The target is a bacterial lysophospholipase.

Target sequence: MENDAMAGRSSRTFIDEGRWDGVCAALKPGDFLFIQFGHNDGGAINTEKARGTIPGNGDESKVYKMETTKRNQVVYSYGWYIRKYIRDARLKGAVPVVVSPVPRDRWKDGKVERNDNSYGKWAKEAAEMEGAFFIDVNKLVADKYDAMGHDEVTKLFMADHTHTKYQGALLNASIIMEGVRSLSQLGLNKYVK

Starting minibinder sequence: MDDDDEVRYLRIGGVRFRYRLYSSARSRRAYSWADYFDDDGRLRPTPPDAYSPESSILILSPE

Predicted complex (target, then binder):
Amino acid sequence: MENDAMAGRSSRTFIDEGRWDGVCAALKPGDFLFIQFGHNDGGAINTEKARGTIPGNGDESKVYKMETTKRNQVVYSYGWYIRKYIRDARLKGAVPVVVSPVPRDRWKDGKVERNDNSYGKWAKEAAEMEGAFFIDVNKLVADKYDAMGHDEVTKLFMADHTHTKYQGALLNASIIMEGVRSLSQLGLNKYVK
Amino acid sequence: MDDDDEVRYLRIGGVRFRYRLYSSARSRRAYSWADYFDDDGRLRPTPPDAYSPESSILILSPE
């Protein structure tokens, strides 16, 4: 695992820091754009790493003074940012595919905790509102984790219960690819002739 | 070091794609789910170091 695995941008800071502008400059008509955010959106909005977004998929916004930069900025909901990625991608002729977050190694009552009332729900809603493709990686991986059980799944995670060891990464990548292949068989192929 | 300075390929559903990763991570190298597969869509014999897919943007360009 790389030393900076805990460092990361949210759906908002990826835009704020100019990364999204760089992506947009590279997009070409017919490209498929996979959009996966959520893990870092749950953090503090304007304190600590100052990378959070407003929970949900609404149109609300608030002005926050960012402790990191000492500047005021407008912050929107997580789903608002996902919908922005979708619309911006389409303006470049790309096909957006929204991907829900991978579950963490967190358990309640023998079941892995899901994002179906949080970022996974809001990602799905944002995709549905905009008519974008959606791959529910949160569900696909969580279903597999539930079948394996807590003790076996925990072996696949680093001590932070968030980043996987090598074998956990392979498992998750395999599950994600199966989801991508299913989407391709159902409709993705028609865009590439 | 750039975040995505290497062009890579992946076959999905009989179609070959070029792909580029725009990771949310600030590391000099990050991995997506796509990096674990070879050009034919099979798991690589020597995949990258363990790094779970995190928040990212991935572009797949059909050839």
């Amino acid at each position: 695992m790389e030393n900076d695995a805990m460092a990361g941008r949210s759906s908002r800071t990826f835009i704020d820091e100019g990364r999204w502008d760089g992506v947009c400059a590279a997009l070409k008509p017919g490209d498929f754009l996979f959009i996966q955010f959520g893990h870092n959106d749950g953090g503090a909005i304007n304190t600590e790493k100052a990378r959070g977004t407003i929970p949900g998929n609404g149109d609300e916004s608030k002005v926050y003074k960012m402790e990191t930069t000492k500047r005021n900025q407008v912050v929107y909901s997580y789903g608002w940012y996902i919908r922005k990625y979708i619309r911006d991608a389409r303006l470049k002729g790309a096909v957006p595919v929204v991907v829900s977050p991978v579950p963490r190694d967190r358990w309640k009552d023998g079941k892995v905790e899901r994002n179906d009332n949080s970022y996974g729900k809001w990602a799905k809603e944002a995709a549905e509102m905009e008519g974008a493709f959606f791959i529910d990686v949160n569900k696909l991986v969580a279903d597999k984790y539930d079948a394996m059980g807590h003790d076996e799944v925990t072996k696949l995670f680093m001590a932070d219960h968030t980043h996987t060891k090598y074998q956990g990464a392979l498992l998750n990548a395999s599950i994600i690819m199966e989801g991508v292949r299913s989407l391709s068989q159902l409709g993705l192929n028609k865009y590439v002739k | 070091m750039d975040d995505d300075d290497e062009v890579r390929y992946l076959r999905i559903g009989g179609v070959r794609f070029r792909y580029r990763l725009y990771s949310s991570a600030r590391s000099r190298r990050a991995y997506s789910w796509a990096d674990y597969f070879d050009d034919d869509g099979r798991l690589r014999p020597t995949p990258p170091d363990a790094y779970s897919p995190e928040s990212s943007i991935l572009i797949l360009s059909p050839e």

All structures and effects on binding described here are computed, and none has been tested experimentally.

## Trial 1: Y51W

For the Y51W variant, the predicted binding affinity declines. Binder Tyr51, in a loop, only grazes target Thr164. Tryptophan hydrogen-bonds to target Gln36 and lies against Gln36 and Ile176, but the binder shifts, gaining some contacts elsewhere and losing others. The larger ring may fit only at the expense of the wider interface. The starting design remains the running best.

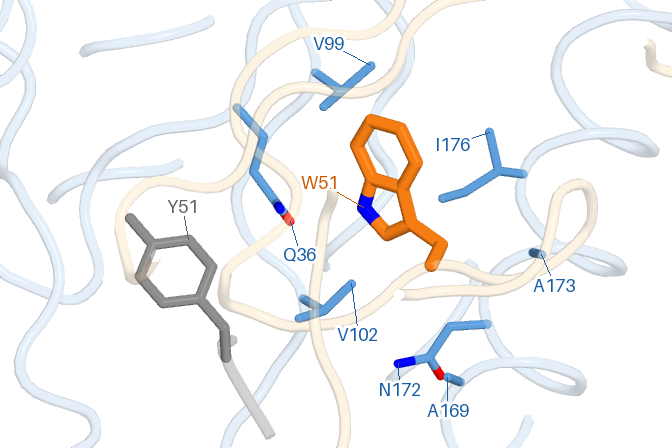
Y51W near target Gln36 and Ile176, with the old binder laid onto the new pose, the old side chain gray, the new one orange and target residues blue. Only one of the repeated predictions is pictured each time, with dashes for its possible hydrogen bonds; the text goes by what most predictions agree on, which may be fewer bonds.

## Trial 2: A50Q

The loop replacement A50Q in the binder leaves predicted binding essentially as it is. Alanine brushes target Met1 and Tyr166, and glutamine only brushes target Asn3. The longer, polar side chain appears to find no firm partner and is not kept.

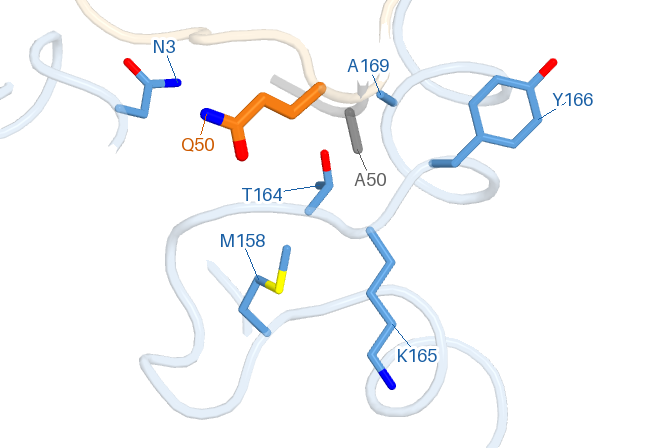
A50Q with target Asn3 and Tyr166.

## Trial 3: V15L

The modeled consequence of V15L for complex formation is negligible. Binder Val15, on the second strand, rests against target Val192, as does leucine. Either aliphatic side chain seems sufficient for this hydrophobic contact, and valine stays.

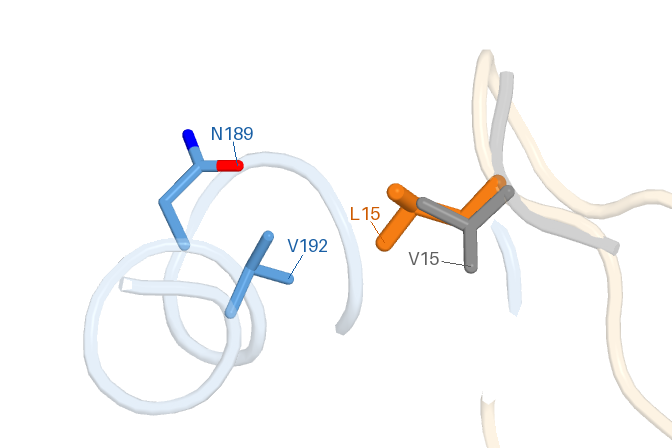
V15L with target Asn189 and Val192.

## Trial 4: L58M

Relative to the running best, L58M is expected to bind about the same. Binder Leu58, on the third strand, shares a backbone hydrogen bond with target Phe34. Methionine preserves it and adds packing against that residue, while binder Trp33 loses its own contact there. One contact may simply substitute for the other, and leucine is retained.

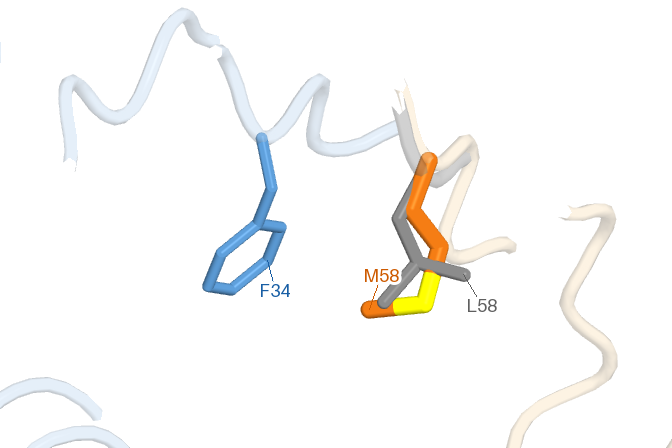
L58M with target Phe34.

## Trial 5: R26D

For binding to the target, R26D is predicted to be beneficial. Binder Arg26, in a loop, forms a salt bridge with target Glu17 but also lies against target Arg9, bringing two positive charges together. Aspartate gives up those contacts and forms salt bridges with target Arg9 and Arg19. Turning repulsion into attraction is the likely source of the gain, and R26D enters the running best.

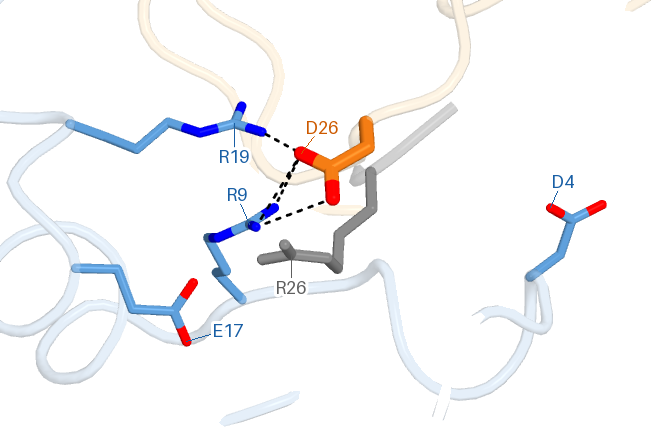
R26D with target Arg9, Glu17 and Arg19.

## Trial 6: Y51V

For the Y51V variant, the computed affinity holds steady. In the running best, binder Tyr51 now rests on target Ala169. Valine meets target His163 instead, and binder Glu54 gains a hydrogen bond to target Asn40. The position seems to accept a smaller side chain more readily than the bulkier tryptophan. Tyrosine stays.

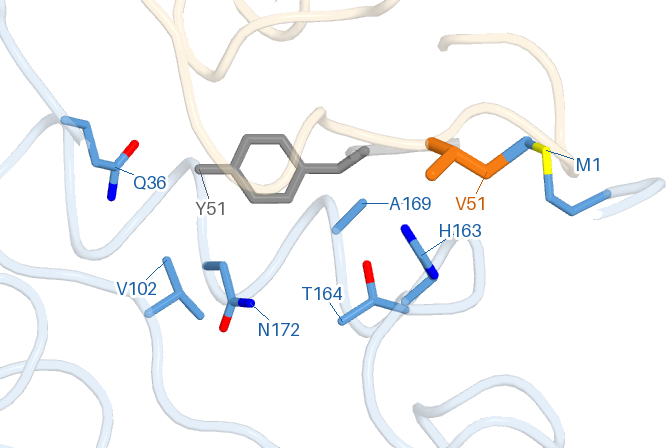
Y51V with target His163 and Ala169.

## Trial 7: L60S

The third-strand replacement L60S in the binder greatly weakens predicted binding. Leu60 pairs its backbone with target Phe32 and sets its side chain against target Phe34. Serine does neither, making only a glancing contact with target Asp31, and binder Ile57 loses its contacts with target Val23 and Ile35. Since serine has the same backbone groups, the lost hydrogen bond suggests that leucine's hydrophobic packing holds the strand in place. L60S is discarded.

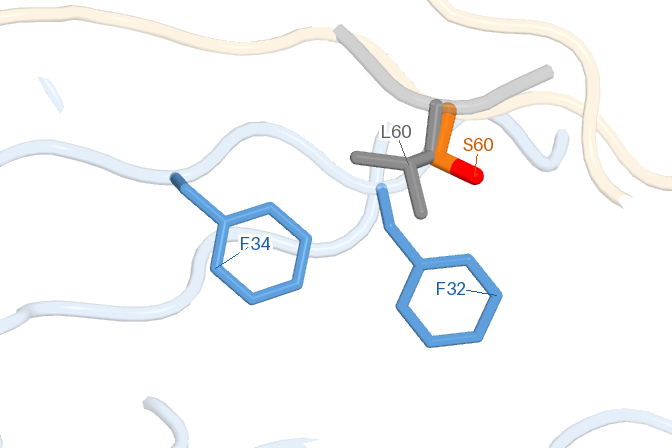
L60S with target Phe32 and Phe34.

## Trial 8: S24W

S24W brings a modeled loss in complex formation. Binder Ser24, in a loop, touches target Arg9 and hydrogen-bonds to it through the binder backbone. Tryptophan spreads over target Ala5, Ala7, Gly8, Arg9 and Phe14, but that bond disappears, as does the one from the backbone of binder Ser23 to target Arg19. The extra packing apparently does not repay the lost polar contacts, and serine stays.

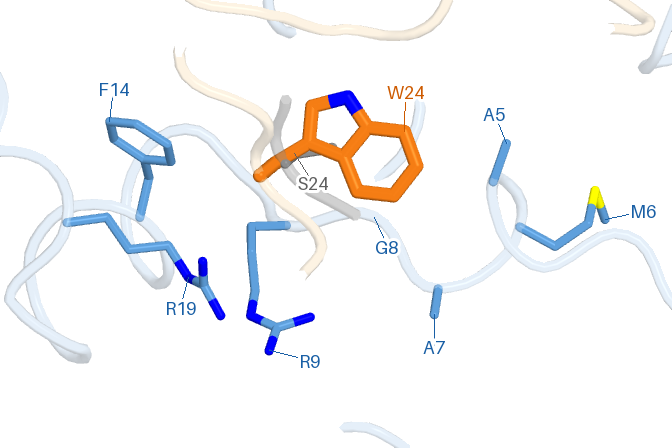
S24W with target Arg9, Phe14 and Arg19.

## Trial 9: S55V

Relative to the running best, S55V is predicted to bind equally well. Binder Ser55, just before the third strand, lies against target Phe37. Valine only skims target Gln36, while binder Ser56 takes over the Phe37 contact, which may explain the even outcome. The replacement is not kept.

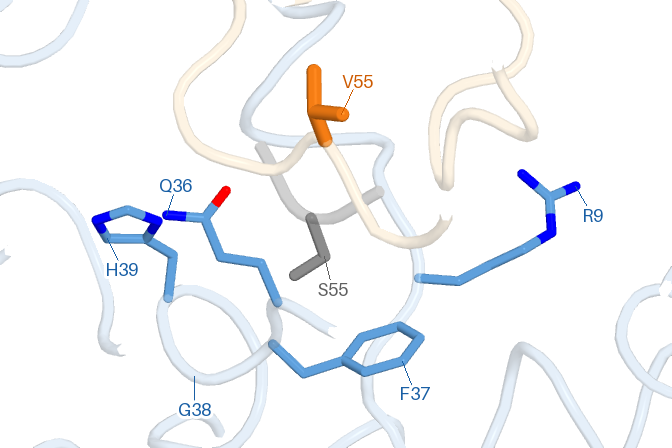
S55V with target Gln36 and Phe37.

## Trial 10: L10S

For binding to the target, L10S is computed to be detrimental. Binder Leu10, on the first strand, nestles against Met177 on a target helix. Serine is short and polar and scarcely reaches the methionine, so the penalty probably reflects lost hydrophobic contact. Leucine is retained.

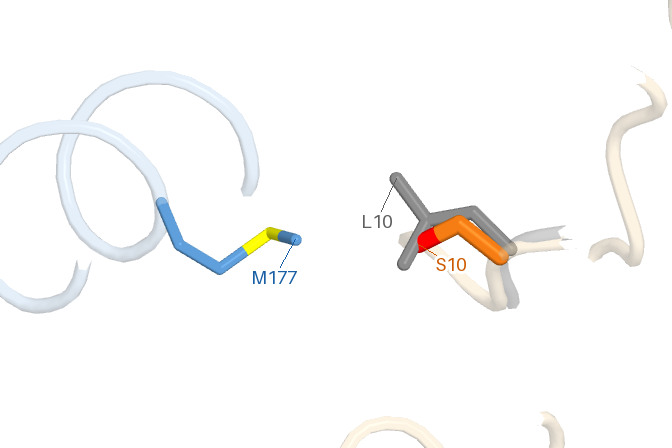
L10S with target Met177.

## Trial 11: Y22F

For the Y22F variant, the predicted affinity is little changed. Both rings, on the binder's second strand, contact target Val23, suggesting that the hydroxyl is dispensable. The backbones of binder Tyr51 and Pro53 gain hydrogen bonds to target Thr164 and His39, respectively, without evident benefit. Tyrosine stays.

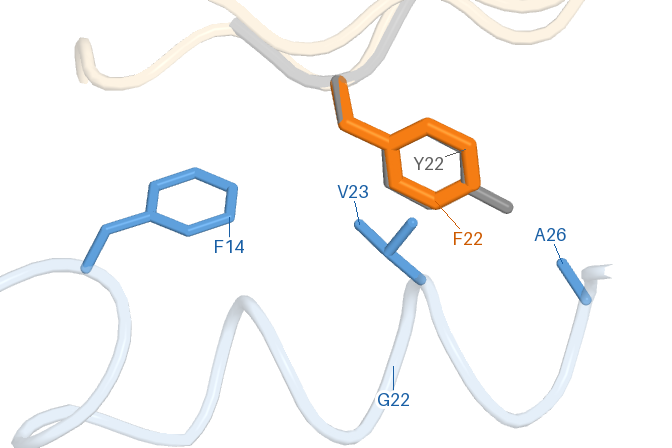
Y22F with target Phe14 and Val23.

## Trial 12: P47N

The loop replacement P47N in the binder leaves modeled binding about where it is. Proline and asparagine both lean on target Tyr166, so the contact seems not to require proline's rigid, nonpolar ring. The running best is unchanged.

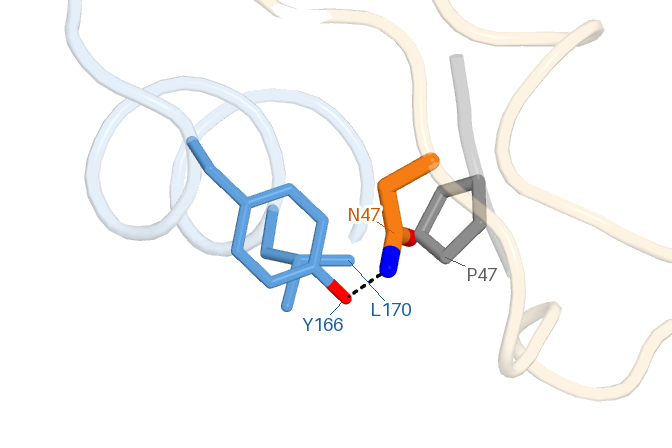
P47N with target Tyr166 and Leu170.

## Trial 13: T46L

The predicted consequence of T46L for complex formation is a gain. Binder Thr46, in a loop, has no persistent target contact, and leucine only just reaches target Tyr166. Elsewhere, binder Phe17 meets target Leu188, binder Ile59 meets target Leu33, and binder Glu54 hydrogen-bonds to target Asn40. The effect may be indirect, as leucine's own contact does not explain it. T46L joins R26D in the running best.

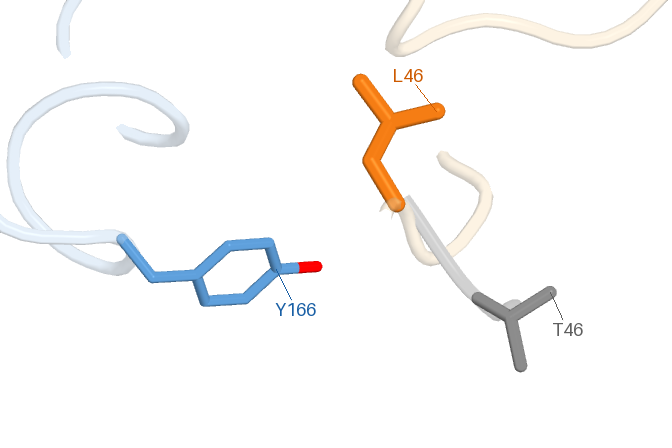
T46L with target Tyr166, the old binder laid onto the new pose.

## Trial 14: S56Y

Relative to the running best, S56Y is expected to bind better. Binder Ser56, on the third strand, pairs with target Gln36 through the backbone alone. Tyrosine preserves that pairing, lies against the glutamine and adds a side-chain hydrogen bond to it. The backbone of binder Glu54 also bonds to Gln36, and binder Phe37 reaches target Ser174, although the recent contacts with target Asn40 and Leu33 lapse. A flat ring with a polar tip plausibly suits glutamine by offering both surface and a bonding partner. S56Y is carried forward.

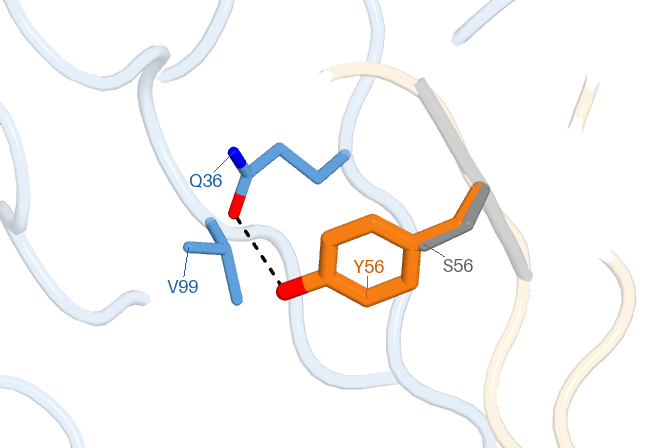
S56Y with target Gln36 and Val99.

## Trial 15: S55N

For binding to the target, S55N is predicted to be neutral. Asparagine keeps the binder loop's contact with target Phe37 and adds a hydrogen bond to the backbone of target Gly38, while binder Ser27 loses its bond to target Asp4. These changes may offset each other, and serine stays.

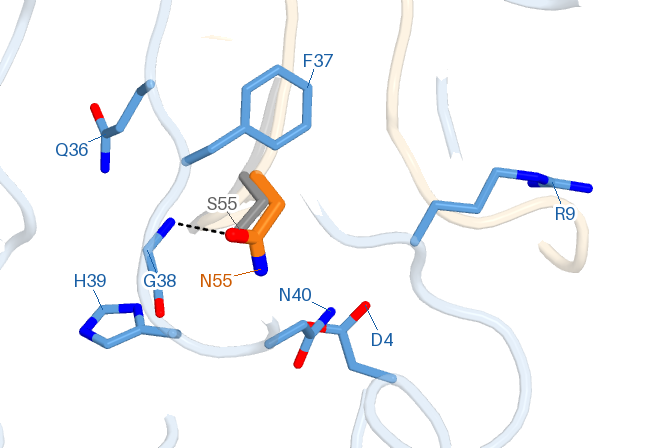
S55N with target Asp4, Phe37 and Gly38.

## Trial 16: S24A

For the S24A variant, the modeled affinity holds steady. In the running best, binder Ser24 touches target Gly8 and Arg9 and bonds to Arg9 through both backbone and hydroxyl. Alanine loses the hydroxyl bond and the Gly8 contact but, unlike tryptophan, preserves the backbone bonding, which therefore seems to matter most here. The replacement is not kept.

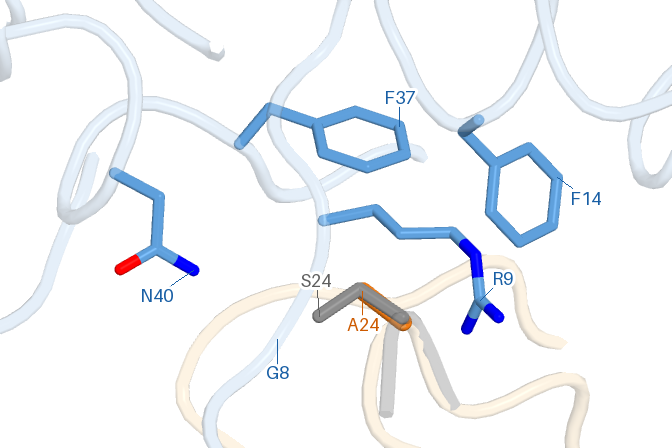
S24A with target Gly8 and Arg9.

## The resulting design

The overall best design carries R26D+T46L+S56Y. It is predicted to bind far better than the starting design, and its interface is modeled with confidence.

Final sequence: MDDDDEVRYLRIGGVRFRYRLYSSADSRRAYSWADYFDDDGRLRPLPPDAYSPESYILILSPE

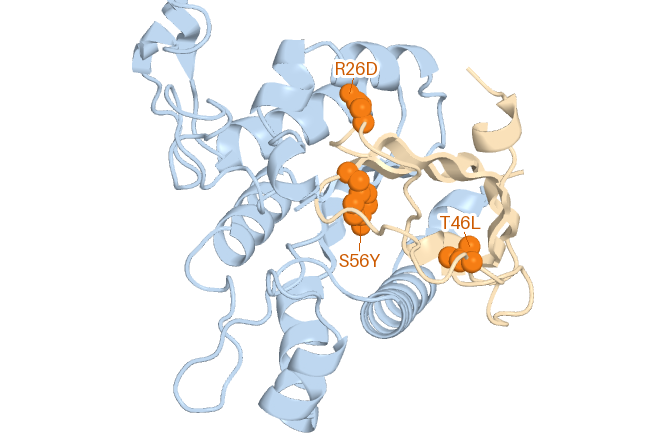
The final complex, with the target pale blue, the binder pale orange and the side chains changed by R26D+T46L+S56Y as orange spheres.

## What the target asks of a binder

The predictions favor a binder strand whose positions 56, 58 and 60 pair with the backbone of target Gln36, Phe34 and Phe32. Side chains appear to reinforce this pairing: tyrosine at 56 engages Gln36, and a hydrophobic leucine at 60 covers Phe34. Binder Leu10 supplies another favored nonpolar contact, with target Met177. Binder Trp33, Tyr36 and Phe37 lie along the same target helix, and binder Ile57 and Ile59 pack beside the paired strand, although no trial tests these five.

Near target Arg9 and Arg19, the models prefer an acidic residue at binder position 26 and a small one at 24 that preserves backbone hydrogen bonding. Leucine at 46 is also favored, for unclear reasons. Binder positions 15, 22, 47, 50, 55 and 58 tolerate the replacements tried, without predicted gain.

The predictions argue against a small polar residue at 10 and especially at 60, a positive charge at 26, and tryptophan at 24 or 51, where added contact comes with lost hydrogen bonds or a shifted binder.